The starting design is an antibody Fv modeled against holo-[acyl-carrier-protein] synthase from Cellvibrionales, where it sits on a largely helical, arginine-rich surface.

Target: MIIAIGTDIVEIARIAKVLERQAGRFLERILCPSELQQYASRGNPVAFVATRFAAKEAIAKALGTGIGHGVSFQDMQISNDDRGAPHVQLSGGAAQVLHSLGGQRVLLSLADERDYAIAYAMLSE

Starting design: VH: EVQLVQSGAEVKKPGESLKISCKGSGYTFSLRSIGWVRQMPGKGLEWMGIILLSDSDIRYSPSFQGQVTISADKSITTAYLQWSSLKASDTAMYYCARDIYTKYDEEEMLWGQGTLVTVSS VL: DIVMTQTPLSSPVTLGQPASISCRSSQSLDEDLNFRPLSWLQQRPGQPPRLLIYEISNRASGVPDRFSGSGAGTDFTLKISRVEAEDVGVYYCMQTYEDLGTFGGGTKVEIK

Backbone model:
Amino acid sequence: MIIAIGTDIVEIARIAKVLERQAGRFLERILCPSELQQYASRGNPVAFVATRFAAKEAIAKALGTGIGHGVSFQDMQISNDDRGAPHVQLSGGAAQVLHSLGGQRVLLSLADERDYAIAYAMLSE
Amino acid sequence: EVQLVQSGAEVKKPGESLKISCKGSGYTFSLRSIGWVRQMPGKGLEWMGIILLSDSDIRYSPSFQGQVTISADKSITTAYLQWSSLKASDTAMYYCARDIYTKYDEEEMLWGQGTLVTVSS
Amino acid sequence: DIVMTQTPLSSPVTLGQPASISCRSSQSLDEDLNFRPLSWLQQRPGQPPRLLIYEISNRASGVPDRFSGSGAGTDFTLKISRVEAEDVGVYYCMQTYEDLGTFGGGTKVEIK
Repeated sequence: MIIAIGTDIVEIARIAKVLERQAGRFLERILCPSELQQYASRGNPVAFVATRFAAKEAIAKALGTGIGHGVSFQDMQISNDDRGAPHVQLSGGAAQVLHSLGGQRVLLSLADERDYAIAYAMLSE
Repeated sequence: EVQLVQSGAEVKKPGESLKISCKGSGYTFSLRSIGWVRQMPGKGLEWMGIILLSDSDIRYSPSFQGQVTISADKSITTAYLQWSSLKASDTAMYYCARDIYTKYDEEEMLWGQGTLVTVSS
Repeated sequence: DIVMTQTPLSSPVTLGQPASISCRSSQSLDEDLNFRPLSWLQQRPGQPPRLLIYEISNRASGVPDRFSGSGAGTDFTLKISRVEAEDVGVYYCMQTYEDLGTFGGGTKVEIK
């Protein structure tokens, strides 16, 4: 059963501007260690960061909290399987909120174009 | 345990060189920034510069550009702050710091214990 | 070069009474990517600084709820609802809008 949904869209140019201004702080804040490794191996693509940012915002919206109130970017680890599909592992405050809602998993879909990244998150039993 | 441990206090004379260290442990050192902060006696805090260890980019405050050298050795999880020629005005407490991580159960901003540097004739 | 201006420089306070510390930035610190780059630090006598408040209003781990932060744009405030003896020290605001941040000048809180 679907408990909640969240979506987010971000302009890739906005991400590029922030990366130019505070790359280290921004990347270390929004990306988990494993995601920083993925970022480095992709030649540091701005689109990668944009999709991860949109994904984590969408998850936080689905949780009903937004980022904050015990839910952080670091609570959300996004990986890809062999077919490229995204998977989410929640921890910490984000996992606690998911559990309090009766949820067991987060389903995630990501897309990007030249100018935008979009994410769609669903909480399920 | 997650911590930053700095080298011990130094007493130096003007014109001498100095390299102080900050060793990180208990976390993935190579993926986190380390900054250096000066506190002159009785004064406030000032950022001197930061090293972005993920890509080894170094950024200095304008006041410190050309005055000090920031570096790191990832193989021993250690960041460095270095002077080629100390001045009496370099007398201060020096801190290293790792920025906030905003993961409630693992991370907060870390500070080293400080290295007191005294430069006098 | 974002200048952070703190007031007052010194805040002598009777035990159990409130304290309020102001910080003003030379440019807006509003962030449109859900990143609010204003923090407050506490430095007790003889100790390194420690984080109190991050992202304007979030208390760091282990910080008592008598500490609160607020503000937006260029104006930010740290409040201590009831000052205790352990709260003596110097408080700094810090912007991290850029990778290399800057500190306010500090506010000394002391018991009178």

All structures and binding effects here are computed, and none has been tested experimentally. H: and L: mark the heavy and light chains, unprefixed residues belong to the target, and numbering is sequential along each chain.

Acidic side chains meet the arginines: L:Asp32 pairs with Arg14, L:Glu31 with Arg21, H:Asp99 with Arg25 and L:Glu55 with Arg29. L:Leu33 rests against Val18, Phe26 and Phe53, while CDR-L3 hydrogen-bonds along the stretch from Arg21 to Arg25. H:Ser33 hydrogen-bonds to Glu28, and CDR-H3 reaches Gln74.

## Step 1: L:T96V/Y97R

The calculation strongly disfavors L:T96V/Y97R. Originally, L:Thr96 touches Arg25, and L:Tyr97 lies against Arg21 while its backbone bonds to Arg21 and Gln22. The variant cannot be placed reliably, so its contacts are unknown. An extra positive charge beside Arg21 is a plausible liability, but the substitutions are not separated.

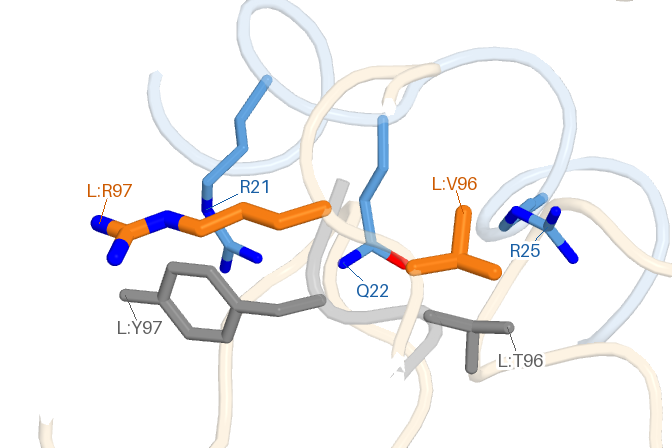
L:T96V/Y97R overlaid on the earlier pose near Arg21, Gln22 and Arg25, with old side chains gray, new ones orange and target residues blue. The close-ups each come from a single predicted structure, whose polar contacts are dashed; the text follows the consensus of the predictions, so the two can differ.

## Step 2: H:L31Y/S33T/Y101D/K103S

H:L31Y/S33T/Y101D/K103S is predicted to be very damaging. It alters H:Leu31 against Pro33 and Leu36, H:Ser33 at Glu28, and both H:Tyr101 and H:Lys103 at Gln74. No dependable binding geometry emerges. Shortening the side chains beside Gln74 may cost packing, though no single substitution can be blamed.

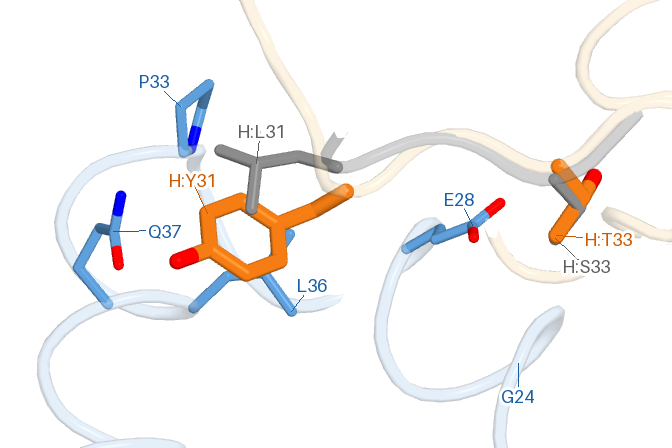
H:L31Y/S33T overlaid on the earlier pose near Glu28, Pro33, Leu36 and Gln37.

## Step 3: H:Y101K and L:D32S/E55Y/Y97L

Combining H:Y101K with L:D32S/E55Y/Y97L is heavily disfavored. The acids that pair with Arg14 and Arg29 are removed, as are the tyrosines against Gln74 and Arg21. The new arrangement is uncertain, but losing negative charge while adding a lysine probably suits this basic surface poorly.

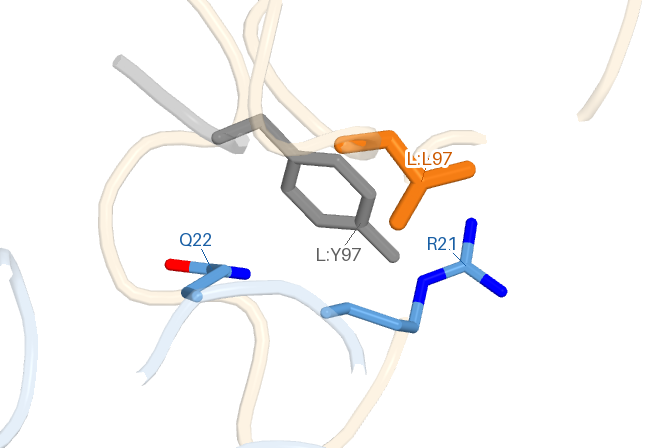
L:Y97L beside Arg21 and Gln22.

## Step 4: H:R32K/K103T and L:E55Q/E98Q

H:R32K/K103T plus L:E55Q/E98Q is predicted to be damaging. The original residues contact Glu28, Gln74, Arg29 and Arg21, respectively, and the model cannot place their replacements with confidence. Glutamine keeps roughly the shape of glutamate without its charge, so losing the L:Glu55 salt bridge to Arg29 may contribute.

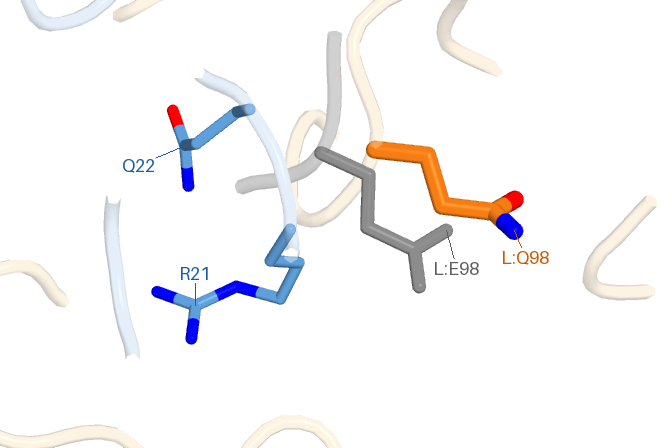
L:E98Q beside Arg21 and Gln22.

## Step 5: H:Y101D/T102Y/K103S and L:D32E

A large predicted penalty follows H:Y101D/T102Y/K103S with L:D32E, leaving the starting sequence as the working design. The old residues meet Gln74, Arg29 and Arg14, while the variant gives no trustworthy pose. H:Y101D/K103S also appears in step 2, which casts suspicion on that pair without isolating it.

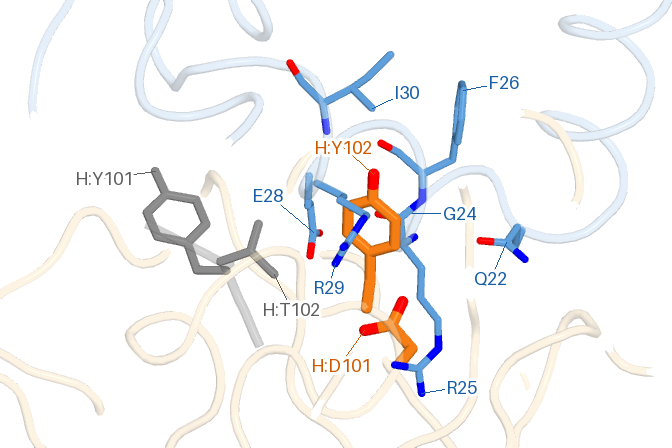
H:Y101D/T102Y overlaid on the earlier pose near Arg25, Glu28 and Arg29.

## Step 6: H:L31Y/L52Y/T102Y and L:D32E

The calculation favors H:L31Y/L52Y/T102Y with L:D32E, and this becomes the working design. H:Tyr31 keeps Pro33 and Leu36 and extends to Gln37. H:Tyr52 adds Arg25 to the existing Gly24 contact. H:Tyr102 stays against Arg29 and gains a backbone hydrogen bond to Ser72.

In exchange, L:Glu32 only grazes Lys17 where the aspartate bonded to Arg14, and H:Tyr101 loses its hydrogen bond to Gln74. Broader coverage by the aromatic rings may outweigh those losses. H:L31Y, H:T102Y and L:D32E all occur in disfavored sets above, so a set's result need not apply to each member.

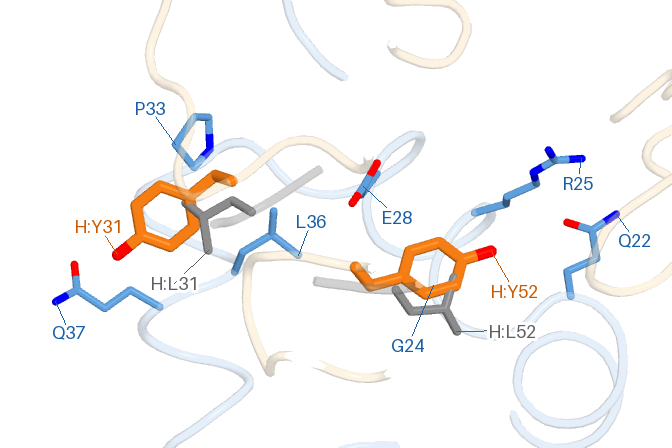
H:L31Y/L52Y with Gly24, Arg25, Pro33, Leu36 and Gln37.

## Step 7: H:S54V/I100K and L:T96S/L100P

H:S54V/I100K together with L:T96S/L100P is predicted to be advantageous and is carried forward. H:Val54 makes a hydrophobic contact with Leu36 that serine lacked. L:Ser96 trades packing against Arg25 for a backbone bond to Gln22. L:Pro100 gives up the leucine's backbone bond to Arg25, and H:Lys100, like the isoleucine, has no persistent partner.

Elsewhere, H:Arg32 pairs with Glu28, H:Arg59 bonds to the Glu20 backbone, H:Tyr52 shifts from Arg25 to Ala23, and H:Tyr102 releases Ser72. The benefit may reflect this general resettling as much as any one side chain.

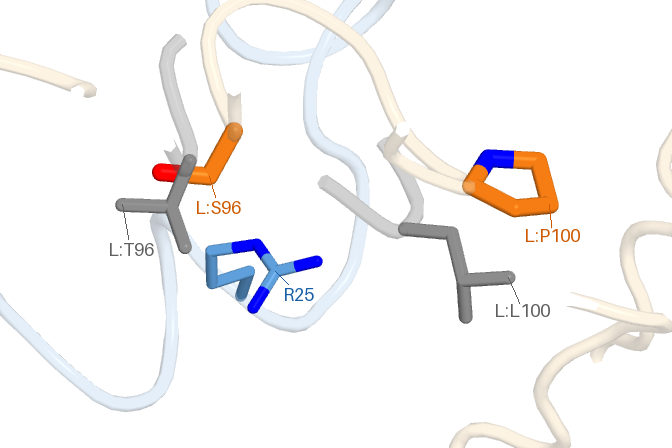
L:T96S/L100P near Arg25.

## Step 8: H:K103S and L:E31D

H:K103S with L:E31D is favored and joins the working design. Both positions keep their partners: H:Ser103 touches Gln74, and L:Asp31 pairs with Arg21. Nearby, L:Glu32 moves a salt bridge from Arg14, regained since step 6, to Arg21 and settles against Val18. L:Phe35 gains Phe73, while H:Arg32 loses its bridge to Glu28. The shorter acid may let CDR-L1 fit more closely, although removing the lysine's charge could also help.

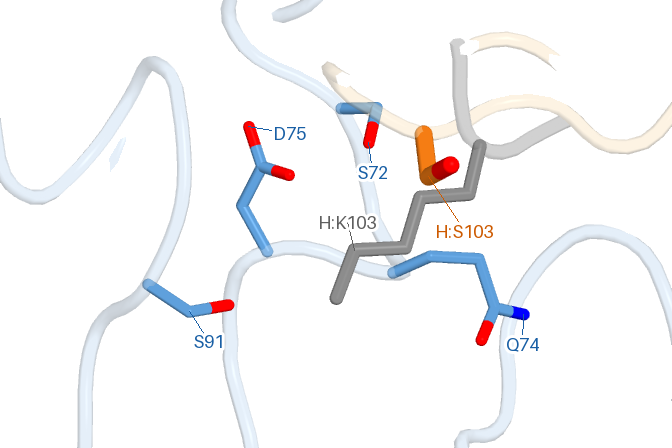
H:K103S among Ser72, Gln74, Asp75 and Ser91.

## Step 9: L:N34G/G101L

L:N34G/G101L is predicted to be tolerated, with no clear gain, and is not kept. Neither L:Asn34 nor its glycine replacement engages the target consistently. L:Leu101 adds packing against Arg25, and new hydrogen bonds link H:Tyr52 to Gln22 and L:Ser96 to Arg25. However, H:Asp99 loses its salt bridge to Arg25 and H:Arg59 its bond to the Arg21 backbone, so gains and losses plausibly cancel.

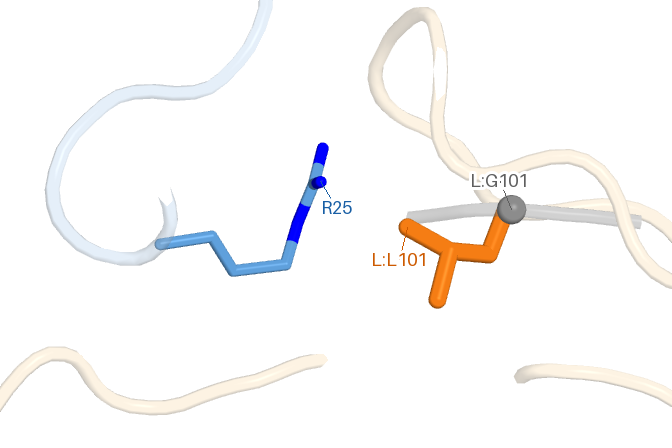
L:G101L beside Arg25.

## Step 10: H:Y102E/S103N/Y104I and L:E98Y

The calculation is essentially indifferent to H:Y102E/S103N/Y104I with L:E98Y, so the working design stands. H:Glu102 replaces the tyrosine's contacts at Arg29 and Ser72 with salt bridges to Arg25 and Arg29, while L:Glu55 loses its own bridge to Arg29. H:Asn103 moves from Gln74 to Ile67 and Phe73. H:Ile104 meets Arg29 and Gln74, whereas the tyrosine covered Gly92, Gly93 and Gln96. L:Tyr98 stays against Arg21. CDR-H3 appears to have exchanged one workable arrangement for another.

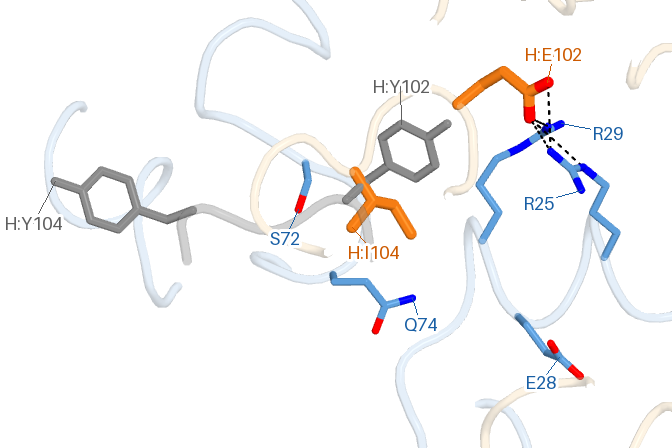
H:Y102E/Y104I near Arg25, Arg29, Ser72 and Gln74, with the old binder overlaid on the new pose.

## Step 11: H:Y52H/Y102I and L:F35M/Y97R

H:Y52H/Y102I plus L:F35M/Y97R is disfavored by the calculation. H:His52 preserves the tyrosine's contacts, and L:Met35 keeps Phe26, Arg29 and Phe73 while adding Phe53. H:Ile102, however, only brushes Arg29, Ser72 and Gln74. L:Arg97 retains the backbone bonds but puts a positive charge close to Arg21. Repulsion there and looser CDR-H3 packing are the likeliest costs.

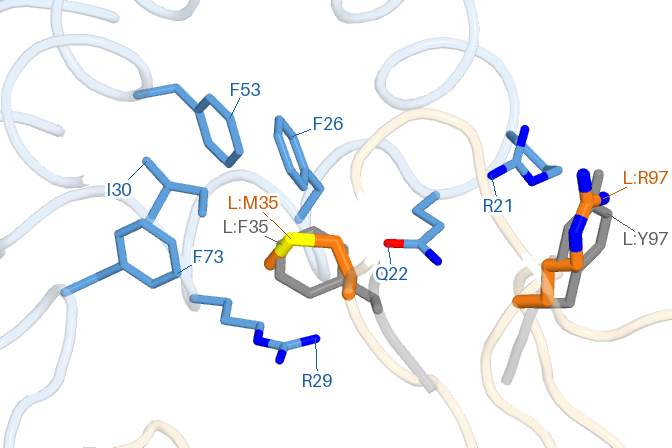
L:F35M/Y97R with Arg21, Phe26, Arg29, Phe53 and Phe73.

## Step 12: H:Y102V and L:Y97E

H:Y102V with L:Y97E is predicted to be severely damaging. L:Glu97 forms a salt bridge with Arg21 but loses the backbone bond to it. H:Val102 scarcely reaches Arg29 and lacks the Ser72 bond, and neighboring H:Tyr101 leaves Gln74. Complementary charge is evidently not enough here. As in step 11, a beta-branched residue replaces H:Tyr102 just as L:Tyr97 is lost, so either change could be responsible.

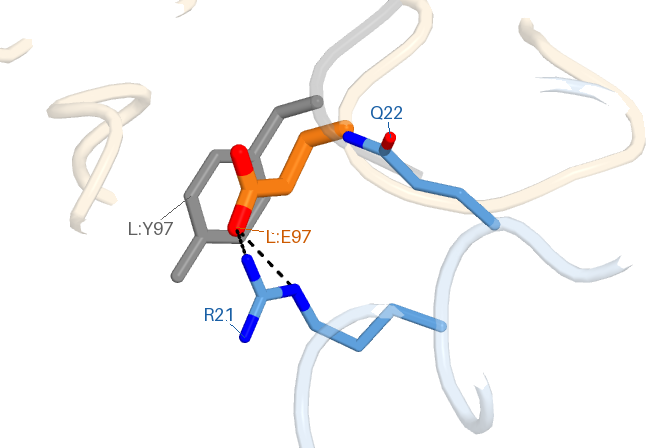
L:Y97E beside Arg21 and Gln22.

## Step 13: H:S33T and L:L33H

The pair H:S33T and L:L33H is strongly disfavored. In the working design, H:Ser33 bonds to Glu28, and L:Leu33 nestles among Ile15, Val18, Phe26 and Phe53. The variant's placement is unresolved, but a polar histidine would be expected to suit that hydrophobic patch poorly.

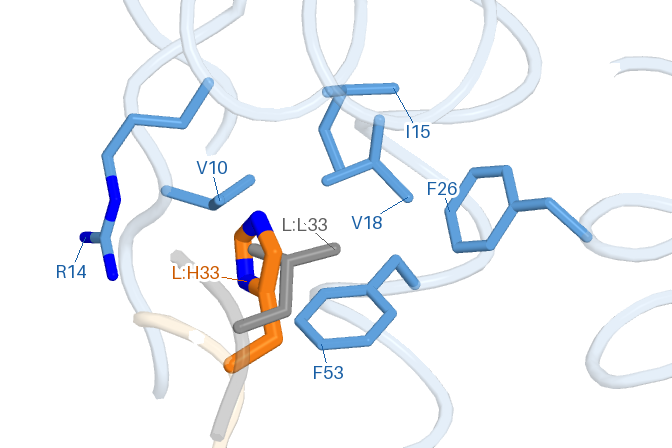
L:L33H overlaid on the earlier pose near Ile15, Val18, Phe26 and Phe53.

## Step 14: H:S33T/Y52F/Y101D and L:F35M

H:S33T/Y52F/Y101D with L:F35M is predicted to be roughly neutral and is not adopted. H:Thr33 keeps the serine's bonds to Glu28, which points toward L:L33H as the problem in step 13. H:Phe52 exchanges Arg25 for Leu27 and Glu28. H:Asp101 loses Gln74 and L:Met35 loses Phe73, perhaps offset by a renewed salt bridge between H:Arg32 and Glu28.

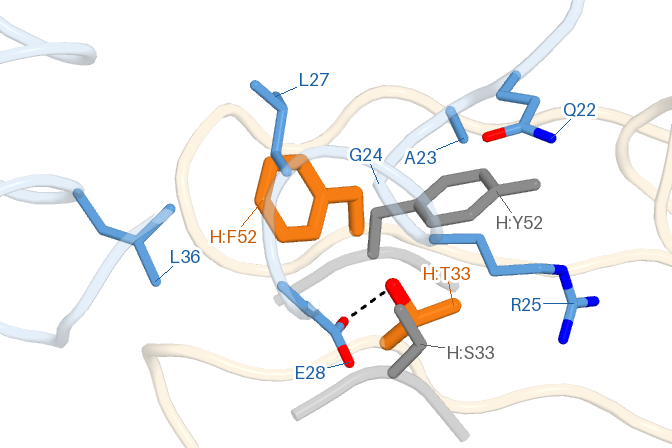
H:S33T/Y52F with Ala23, Gly24, Leu27 and Glu28.

## What the predictions favor

The best design is the one from step 8, carrying H:L31Y/L52Y/S54V/I100K/T102Y/K103S and L:E31D/D32E/T96S/L100P. The calculation favors it strongly over the start, although confidence in its modeled interface is only moderate.

Final design: VH: EVQLVQSGAEVKKPGESLKISCKGSGYTFSYRSIGWVRQMPGKGLEWMGIIYLVDSDIRYSPSFQGQVTISADKSITTAYLQWSSLKASDTAMYYCARDKYYSYDEEEMLWGQGTLVTVSS VL: DIVMTQTPLSSPVTLGQPASISCRSSQSLDDELNFRPLSWLQQRPGQPPRLLIYEISNRASGVPDRFSGSGAGTDFTLKISRVEAEDVGVYYCMQSYEDPGTFGGGTKVEIK

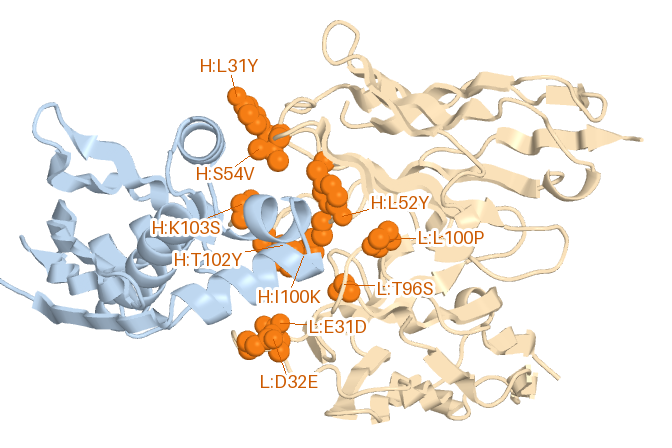
The whole final complex, with the target pale blue, the binder pale orange and side chains that differ from the start as orange spheres.

The predictions favor acids facing the target's arginines: L:Asp31 and L:Glu32 at Arg21, H:Asp99 and L:Asp99 at Arg25, and L:Glu55 at Arg29. They also favor hydrophobic side chains, such as L:Leu33 and L:Phe35, around Phe26, and a small hydroxyl residue like H:Ser33 at Glu28. Aromatic rings at H:Tyr31, H:Tyr52, H:Tyr102 and L:Tyr97 provide broad packing, with H:Val54 covering Leu36. CDR-H3 has some latitude, including glutamate in place of H:Tyr102 when its neighbors change too.

Since every step combines substitutions, the cautions are inferences. Avoid stripping acids from the arginine-facing surface, putting positive charge beside Arg21, making L:Leu33 polar, or replacing L:Tyr97 while swapping H:Tyr102 for valine or isoleucine.